# Side-chain swaps in a minibinder against a ModE family regulator

A lone cysteine sits among the alanines, leucines and isoleucines of a helical surface on the target, a ModE family transcriptional regulator from Pseudomonadota. A 70-residue minibinder lies against this surface and pairs its first strand with the target's N-terminal strand.

Target sequence: MRVTVGDVIAIGPGKIALLEALDATGSITAAAKSLDMSYRRAWLLIDETNKALKEPAVATAAGGAKGGGSALTDSGRALVALYRQIEDSALAACKTDIKRLLKLLAS

Starting binder: MNDILALLAPDPDKPVYFIWDFPVPAKDVDLALAFRLLSVSMKSPGFRAVRVEYDSETEILSVYAEAERQ

Here is the predicted structure of the unmutated complex.
């Protein structure tokens, strides 16, 4: 699923997958590697996602010896949850309508 | 029922679309088109218009649903 604002893809499967990977790993570098994408590409996607939202989806924590980590905000977690809920609901609705049509054709 | 619009930065002058892409073989496209249009219409309390496109070269069915203006 893609969500566009004007001509810009504000939210999409690539951005959501990256947010999920970041939530799992706690690191933009590790998230990018898990998705076979460059660090520069991952950082760009995060920046674009944050700019599309009222509240940023990703915040950088102050770091220790490893440097600061990046983490999903409450808004970032809400975005991912809503995105997946919408996709699951659309898939479930399509399966139901297919079953109804097949019953009519078979009878 | 979708709160994703509440998370977006406000831009009331730009249309917002939700777009689903489905791989559909060309032999099945008429049935899949009917199902996708029906499914989006049944969930339409936040959508004012629905459009469907099929690319026969890529075999991708795309469903466009314009979010209702606030």
């Amino acid at each position: 699923m893609r969500v566009t604002v004007g001509d810009v893809i504000a939210i999409g499967p690539g951005k959501i997958a990256l947010l999920e990977a970041l939530d799992a790993t706690g690191s933009i570098t590790a998230a990018a590697k898990s998705l076979d994408m460059s660090y520069r590409r991952a950082w760009l996607l995060i920046d674009e996602t944050n700019k599309a939202l009222k509240e940023p989806a990703v915040a950088t924590a102050a770091g220790g010896a490893k440097g600061g980590g990046s983490a999903l905000t409450d808004s970032g977690r809400a975005l991912v949850a809503l995105y997946r809920q919408i996709e699951d609901s659309a898939l479930a609705a399509c399966k139901t309508d297919i079953k109804r049509l097949l019953k009519l054709l078979a009878s | 029922m979708n709160d994703i619009l509440a998370l977006l930065a406000p831009d009331p002058d730009k249309p917002v679309y939700f777009i689903w892409d489905f791989p559909v073989p060309a032999k099945d496209v008429d049935l899949a088109l009917a199902f996708r249009l029906l499914s989006v219409s049944m969930k339409s309390p936040g959508f004012r218009a629905v459009r469907v496109e099929y690319d026969s070269e890529t075999e991708i069915l795309s469903v466009y649903a314009e979010a209702e203006r606030q």

Every structure and binding outcome here is computed rather than measured. Each trial makes swaps in the binder and is compared with the parent sequence, the best design up to that point.

## Trial 1: F35L, L38K, K43F

In the binder's second helix, F35 lies against target D97, I98 and L101, L38 has no lasting contact, and K43 grazes target A93. What do these swaps do?

Result: Predicted binding is about the same, and the parent sequence stays. L35 only skims the target, F43 meets target A90 and A93, and K38 sits near the like-charged target R100. Gains and losses may cancel.

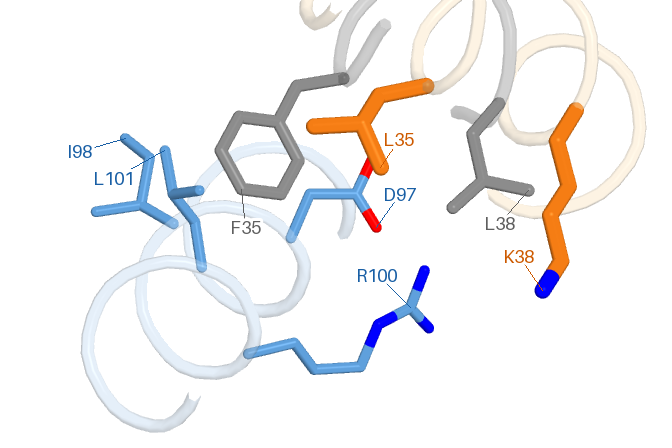
F35L and L38K near target D97, I98, R100 and L101, with old side chains gray, new ones orange and target residues blue. Dashes in these pictures mark polar contacts in a single prediction; the description keeps to bonds found in a majority of the models.

## Trial 2: L7Y, K14G, R36M

Binder L7, in the first helix, touches target A78 and L79, loop residue K14 meets target V5 and G6, and R36 rests on target C94. Does replacing them matter?

Result: Predicted affinity holds level, so nothing is kept. Y7 retains a backbone hydrogen bond with target K54 and adds target S75 and L82, while M36 adds target I98. The contact lost at G14 may offset these gains.

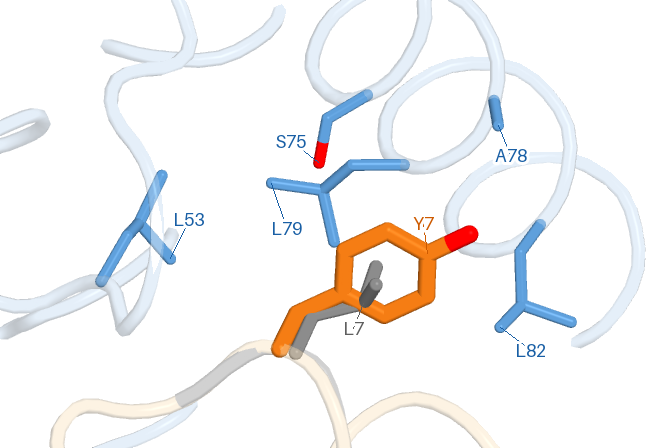
L7Y beside target S75, A78, L79 and L82.

## Trial 3: P15L, L37M

The backbone of binder loop residue P15 bonds to target G6, while L37, in the second helix, has no regular partner. How do leucine and methionine fare?

Result: Predicted binding is stronger, and both swaps enter the parent sequence. L15 keeps the backbone bond, and M37 reaches target D97, R100 and L101. Binder F22, P25 and A26 also gain contacts along that helical surface. Flexible methionine may fit better there, though neither swap is tested alone.

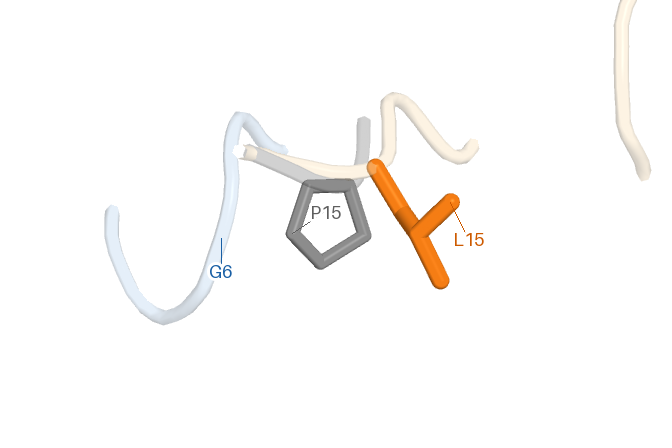
P15L next to target G6.

## Trial 4: A9E, V24L, M42V

In the binder's loops, A9 bonds to the backbone of target A52 and touches L53, and V24 meets target L102. Helical M42 covers target A90 and C94. What follows when all three change?

Result: Predicted affinity falls sharply, and the swaps are dropped. E9 forms a salt bridge with target K54 but loses the backbone bond, while L24 and V42 disengage. The new charge pair probably cannot repay those losses.

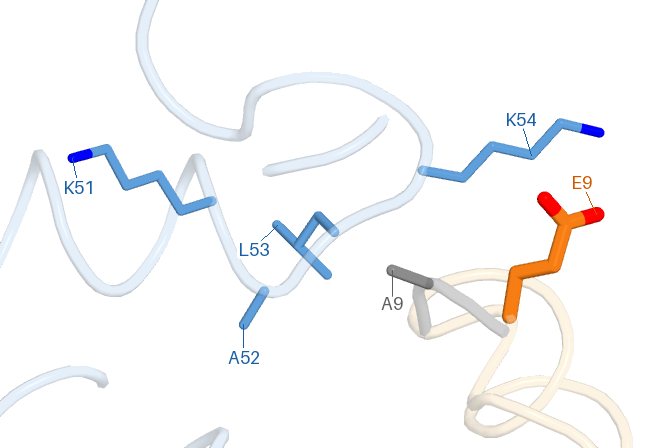
A9E beside target K51, A52, L53 and K54.

## Trial 5: I4L, P45V

Binder I4, in the first helix, nestles against target L82, Y83 and I86, and P45, in the second, against target S89, A90 and A93. Do other nonpolar shapes make a difference?

Result: The pair is favored by the calculation and carried forward. L4 adds target L79, V45 touches target S89 and A90, and binder S41 gains target C94. Leucine may fill its patch better, or removing proline may ease the helix.

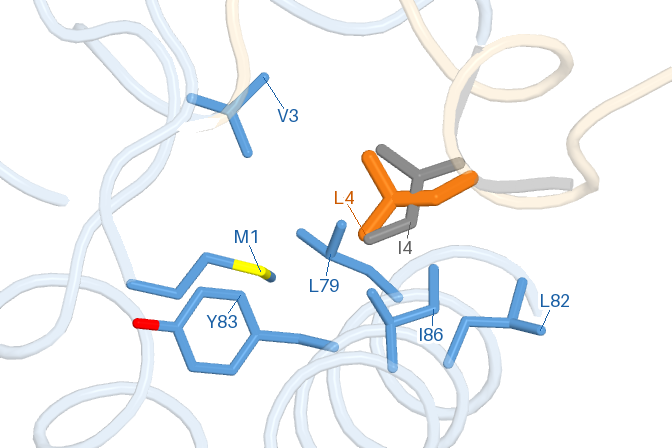
I4L among target L79, L82, Y83 and I86.

## Trial 6: F22W

On the binder's first strand, F22 contacts target L91, C94 and I98. What does a larger ring do?

Result: The modelled interaction gets stronger, and W22 joins the parent sequence. It keeps those partners and adds target A90. The broader indole probably covers this nonpolar patch more fully, even though binder V24, S41 and V45 give up some contact.

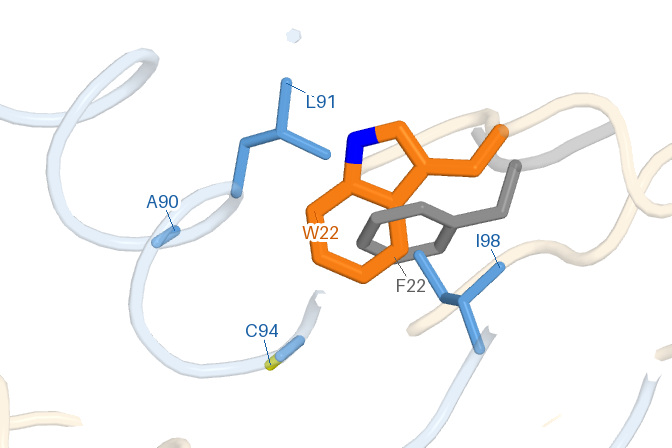
F22W against target A90, L91, C94 and I98.

## Trial 7: V29W

Binder loop residue V29 has no consistent contact with the target. What happens with tryptophan there?

Result: Predicted binding hardly changes, so valine stays. W29 reaches target L101, L102 and L105, but binder V24 loses target L102 and binder L38 loses target D97. The ring may simply trade one set of contacts for another.

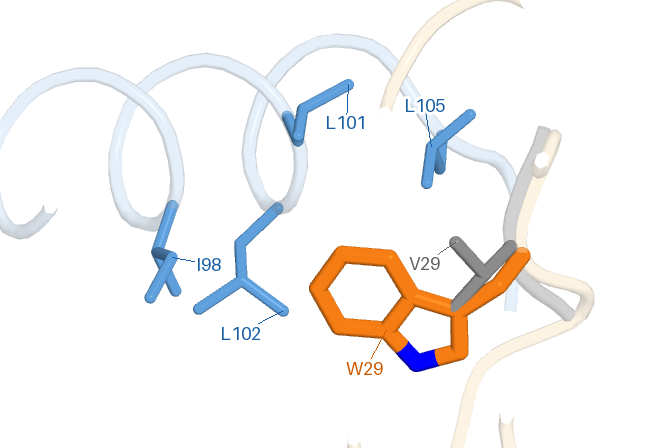
V29W near target L101, L102 and L105.

## Trial 8: D3W, F47L

Binder D3, in the first helix, leans on target L82, and F47, on the second strand, on target I86. How does the design respond to enlarging one and shrinking the other?

Result: Predicted binding is much weaker, and neither swap is kept. W3 still meets only target L82, L47 leaves target I86, and binder L4 loses target L79 and Y83. The missing phenyl ring, a disturbed first helix or both could be responsible.

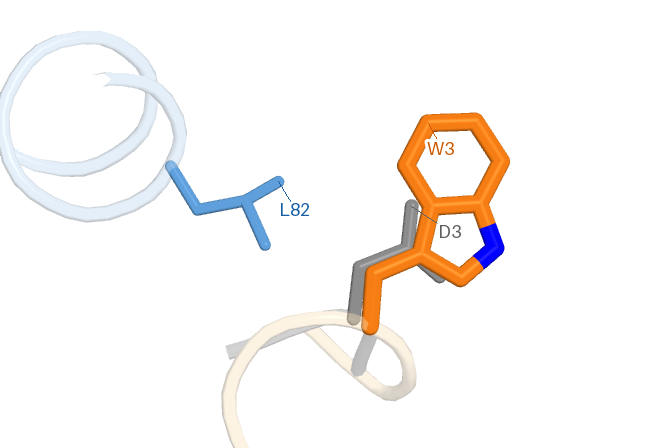
D3W beside target L82.

## Trial 9: V16T, W22F

On the binder's first strand, V16 brushes target V3, T4 and V5, while W22 spans target A90, L91, C94 and I98. What comes of threonine and phenylalanine?

Result: The combination is predicted to diminish binding and is set aside. T16 makes the same light contacts, whereas F22 loses target A90. Given trial 6, the smaller ring is the likelier cause.

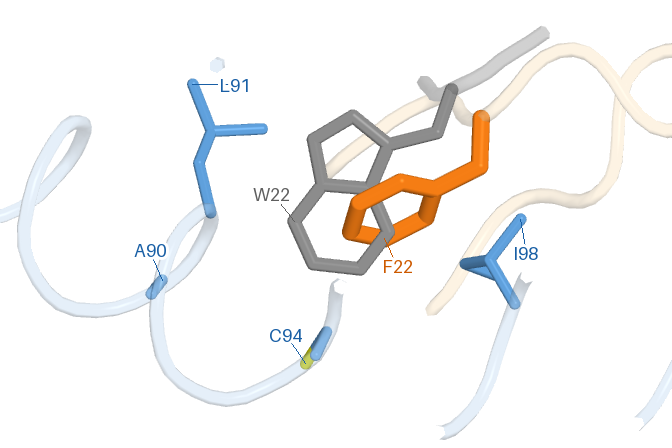
W22F with target A90, L91, C94 and I98.

## Trial 10: D30N

Binder loop residue D30 just grazes target L101. Does removing its charge matter?

Result: The modelled interaction is essentially unchanged, and the parent sequence stands. N30 has no lasting partner, which suggests that this position is peripheral.

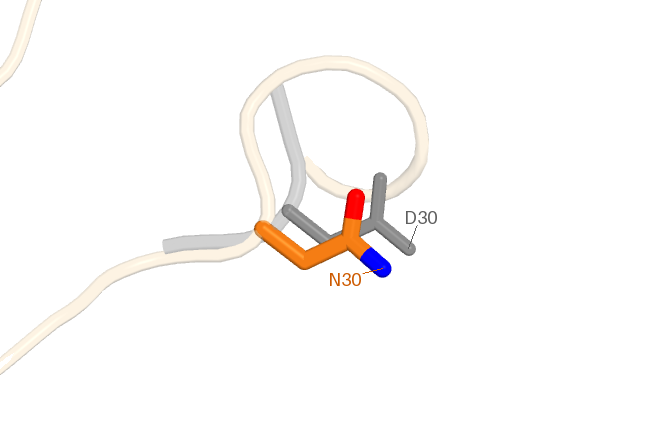
D30N, with no target residue near enough to draw.

## Trial 11: W22K

Binder W22 lies across target A90, L91, C94 and I98. What does lysine do in its place?

Result: Predicted affinity falls steeply, so tryptophan stays. K22 holds no stable contact, and binder V24 and P25 lose target L102. A slender, charged side chain probably can neither cover this nonpolar patch nor be buried there without cost.

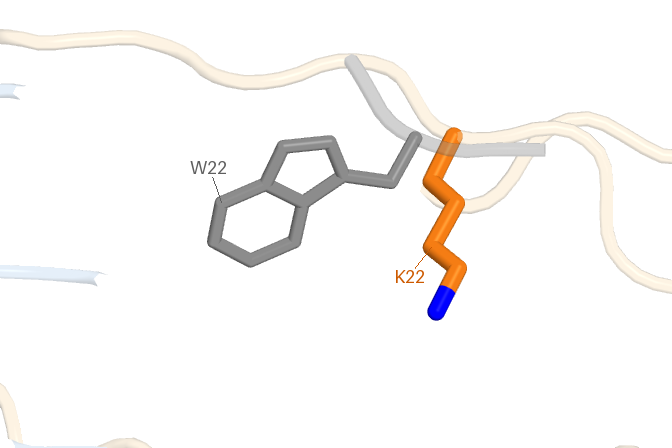
W22K, with the old binder laid onto the new pose and no target residue near enough to draw.

## Trial 12: A6K, P25A

Binder A6, in the first helix, hydrogen bonds through its backbone to target K54, and loop residue P25 touches target L102. What is the effect of changing both?

Result: The calculation shows no clear preference, and neither swap is adopted. K6 keeps the bond, as expected for one made by the backbone. A25 only brushes target L102, apparently at little cost.

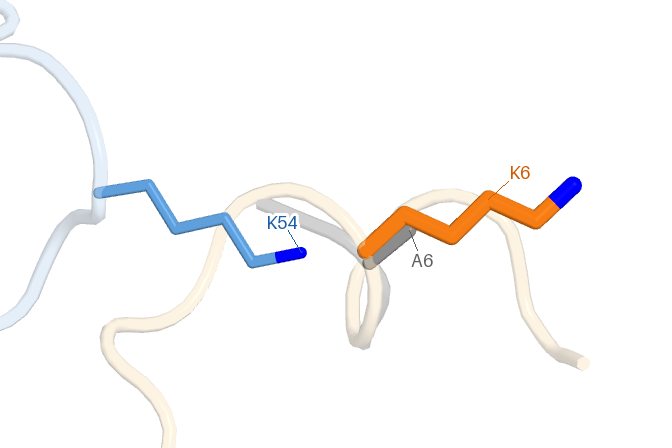
A6K beside target K54.

## Trial 13: F18R, L38Q

Binder F18, on the first strand, rests against target M1 and V3, and L38 now contacts target C94 and D97. How do polar replacements fare?

Result: They are strongly disfavored by the calculation and discarded. The binder cannot be placed reliably, so no new contacts can be read. Losing nonpolar cover at either position is a plausible cause.

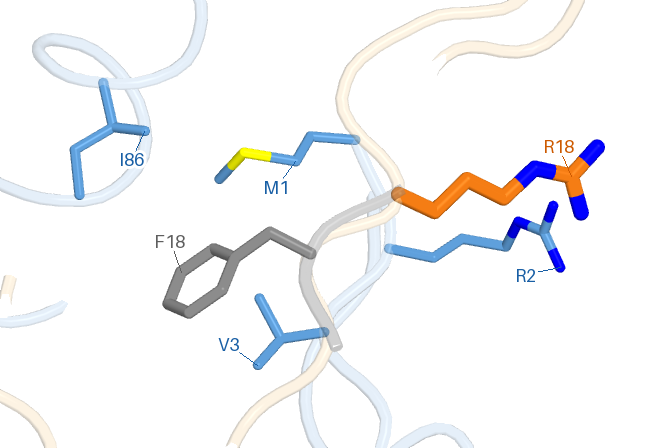
F18R near target M1, R2, V3 and I86, with the variant laid onto the earlier design's pose.

## Trial 14: Y17W, F18W, M37Q

Binder Y17 pairs its backbone with target T4, F18 meets target M1 and V3, and M37 lies along target D97, R100 and L101. What do two tryptophans and a glutamine bring?

Result: The modelled interaction gets weaker, and the parent sequence remains. W17 keeps the pairing and W18 adds target I86, but Q37 retains only target D97. Losing methionine's nonpolar reach may explain it, though the larger rings could contribute.

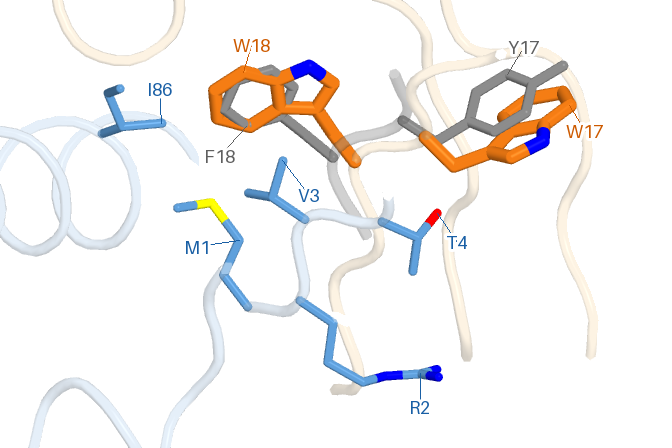
F18W and Y17W with target M1, V3, T4 and I86.

## Trial 15: D11F, L38N

Binder loop residue D11 lightly touches target V5, while L38 sits against target C94 and D97. What if the first turns nonpolar and the second polar?

Result: Predicted binding is far weaker, with no trustworthy model of the complex, and both swaps are dropped. As in trial 13, suspicion falls on losing L38. Neither trial isolates it, however, and lysine is tolerated there in trial 1, before L38 engages the target.

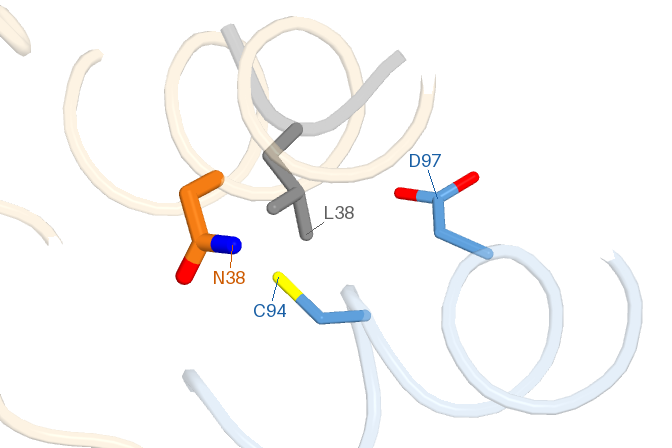
L38N near target C94 and D97, with the variant laid onto the earlier design's pose.

## Trial 16: D3E, A9K, L33D

Binder D3 touches target L82, A9 bonds to target A52 and meets L53, and L33, in the second helix, lacks a steady partner. How do these charged replacements perform?

Result: Together they are predicted to boost binding, and all are carried forward. K9 keeps the backbone bond, lies along target K51, A52 and L53, and adds a hydrogen bond to the backbone of K51. Contacts at E3 and D33 are unchanged. Lysine's reach is a plausible explanation, but the swaps' effects cannot be separated.

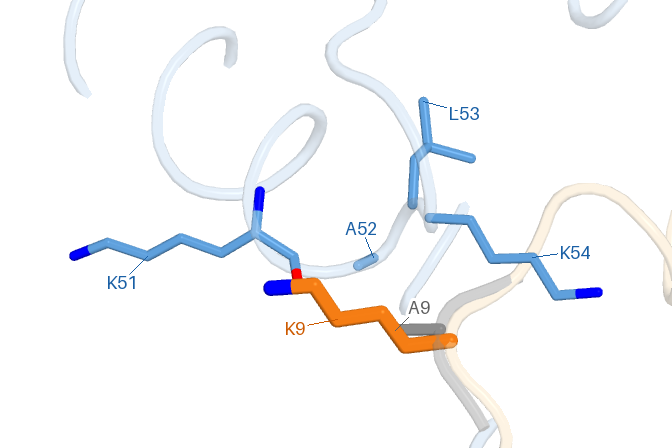
A9K beside target K51, A52, L53 and K54.

## Trial 17: L8Y, W20L

Binder loop residue L8 skims target residues including V5, I11 and L53, and strand residue W20 contacts target M1 and A90. What comes of adding one aromatic side chain and removing another?

Result: Predicted affinity falls, and the parent sequence is retained. Y8 settles against target A10, A52, L53 and L79, and L20 keeps tryptophan's partners, but binder L4, L7 and K9 each lose contact. Tyrosine may displace its neighbours, or leucine may cover less surface.

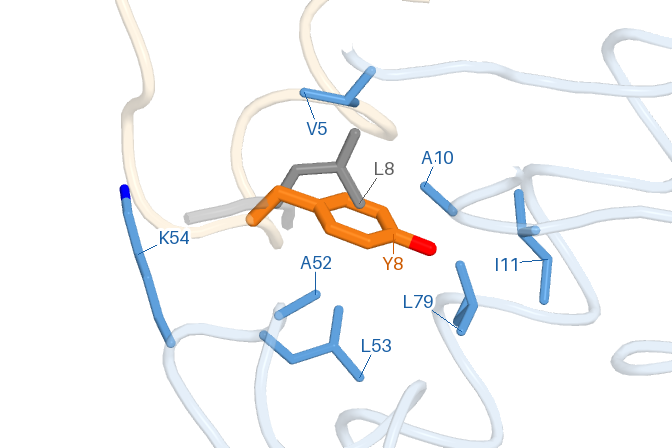
L8Y among target A10, A52, L53 and L79.

## Trial 18: W22F

Binder W22 still covers target A90, L91, C94 and I98. What does phenylalanine do with no accompanying swap?

Result: The swap is disfavored by the calculation, so W22 stays. F22 loses target A90, and new contacts from binder S41 and V45 apparently do not compensate. This supports the inference that the patch suits the larger ring.

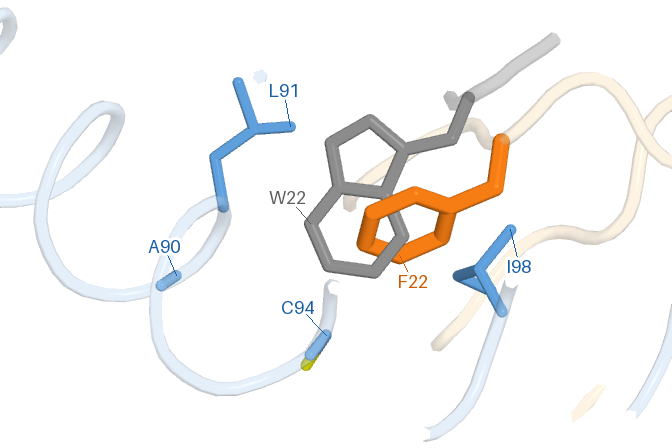
W22F against target A90, L91, C94 and I98.

## The design with D3E, I4L, A9K, P15L, F22W, L33D, L37M and P45V

The best design overall comes from trial 16. Its predicted binding is far stronger than the starting binder's, and its interface is modelled with confidence.

Final binder: MNELLALLKPDPDKLVYFIWDWPVPAKDVDLADAFRMLSVSMKSVGFRAVRVEYDSETEILSVYAEAERQ

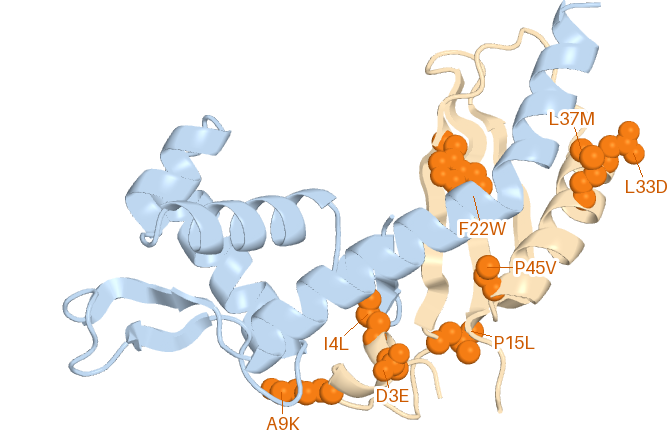
The final complex, with the target pale blue, the binder pale orange and side chains that differ from the start as orange spheres.

## What does this target want from a binder?

The predictions favor backbone pairing surrounded by well-fitted nonpolar side chains. Binder L15, Y17 and I19 hydrogen bond to target G6, T4 and R2, and binder D21 forms a salt bridge with that arginine. The clearest preference is at binder position 22, facing target C94 and its neighbours, where tryptophan is favored over phenylalanine and strongly over lysine.

Evidence from grouped swaps is less certain. It favors binder L4 and F47 around target I86, F18 and W20 near target M1, and nonpolar M37, L38, M42 and V45 along the target's helical face. At binder position 9, it favors lysine reaching the backbone of target K51 over glutamate.

The predictions argue against making engaged nonpolar positions polar, or shrinking the side chains at binder positions 20, 22, 42 and 47. They show little response to the swaps at binder positions 6, 25, 29 and 30, and give little reward for new contacts that come at the expense of existing ones.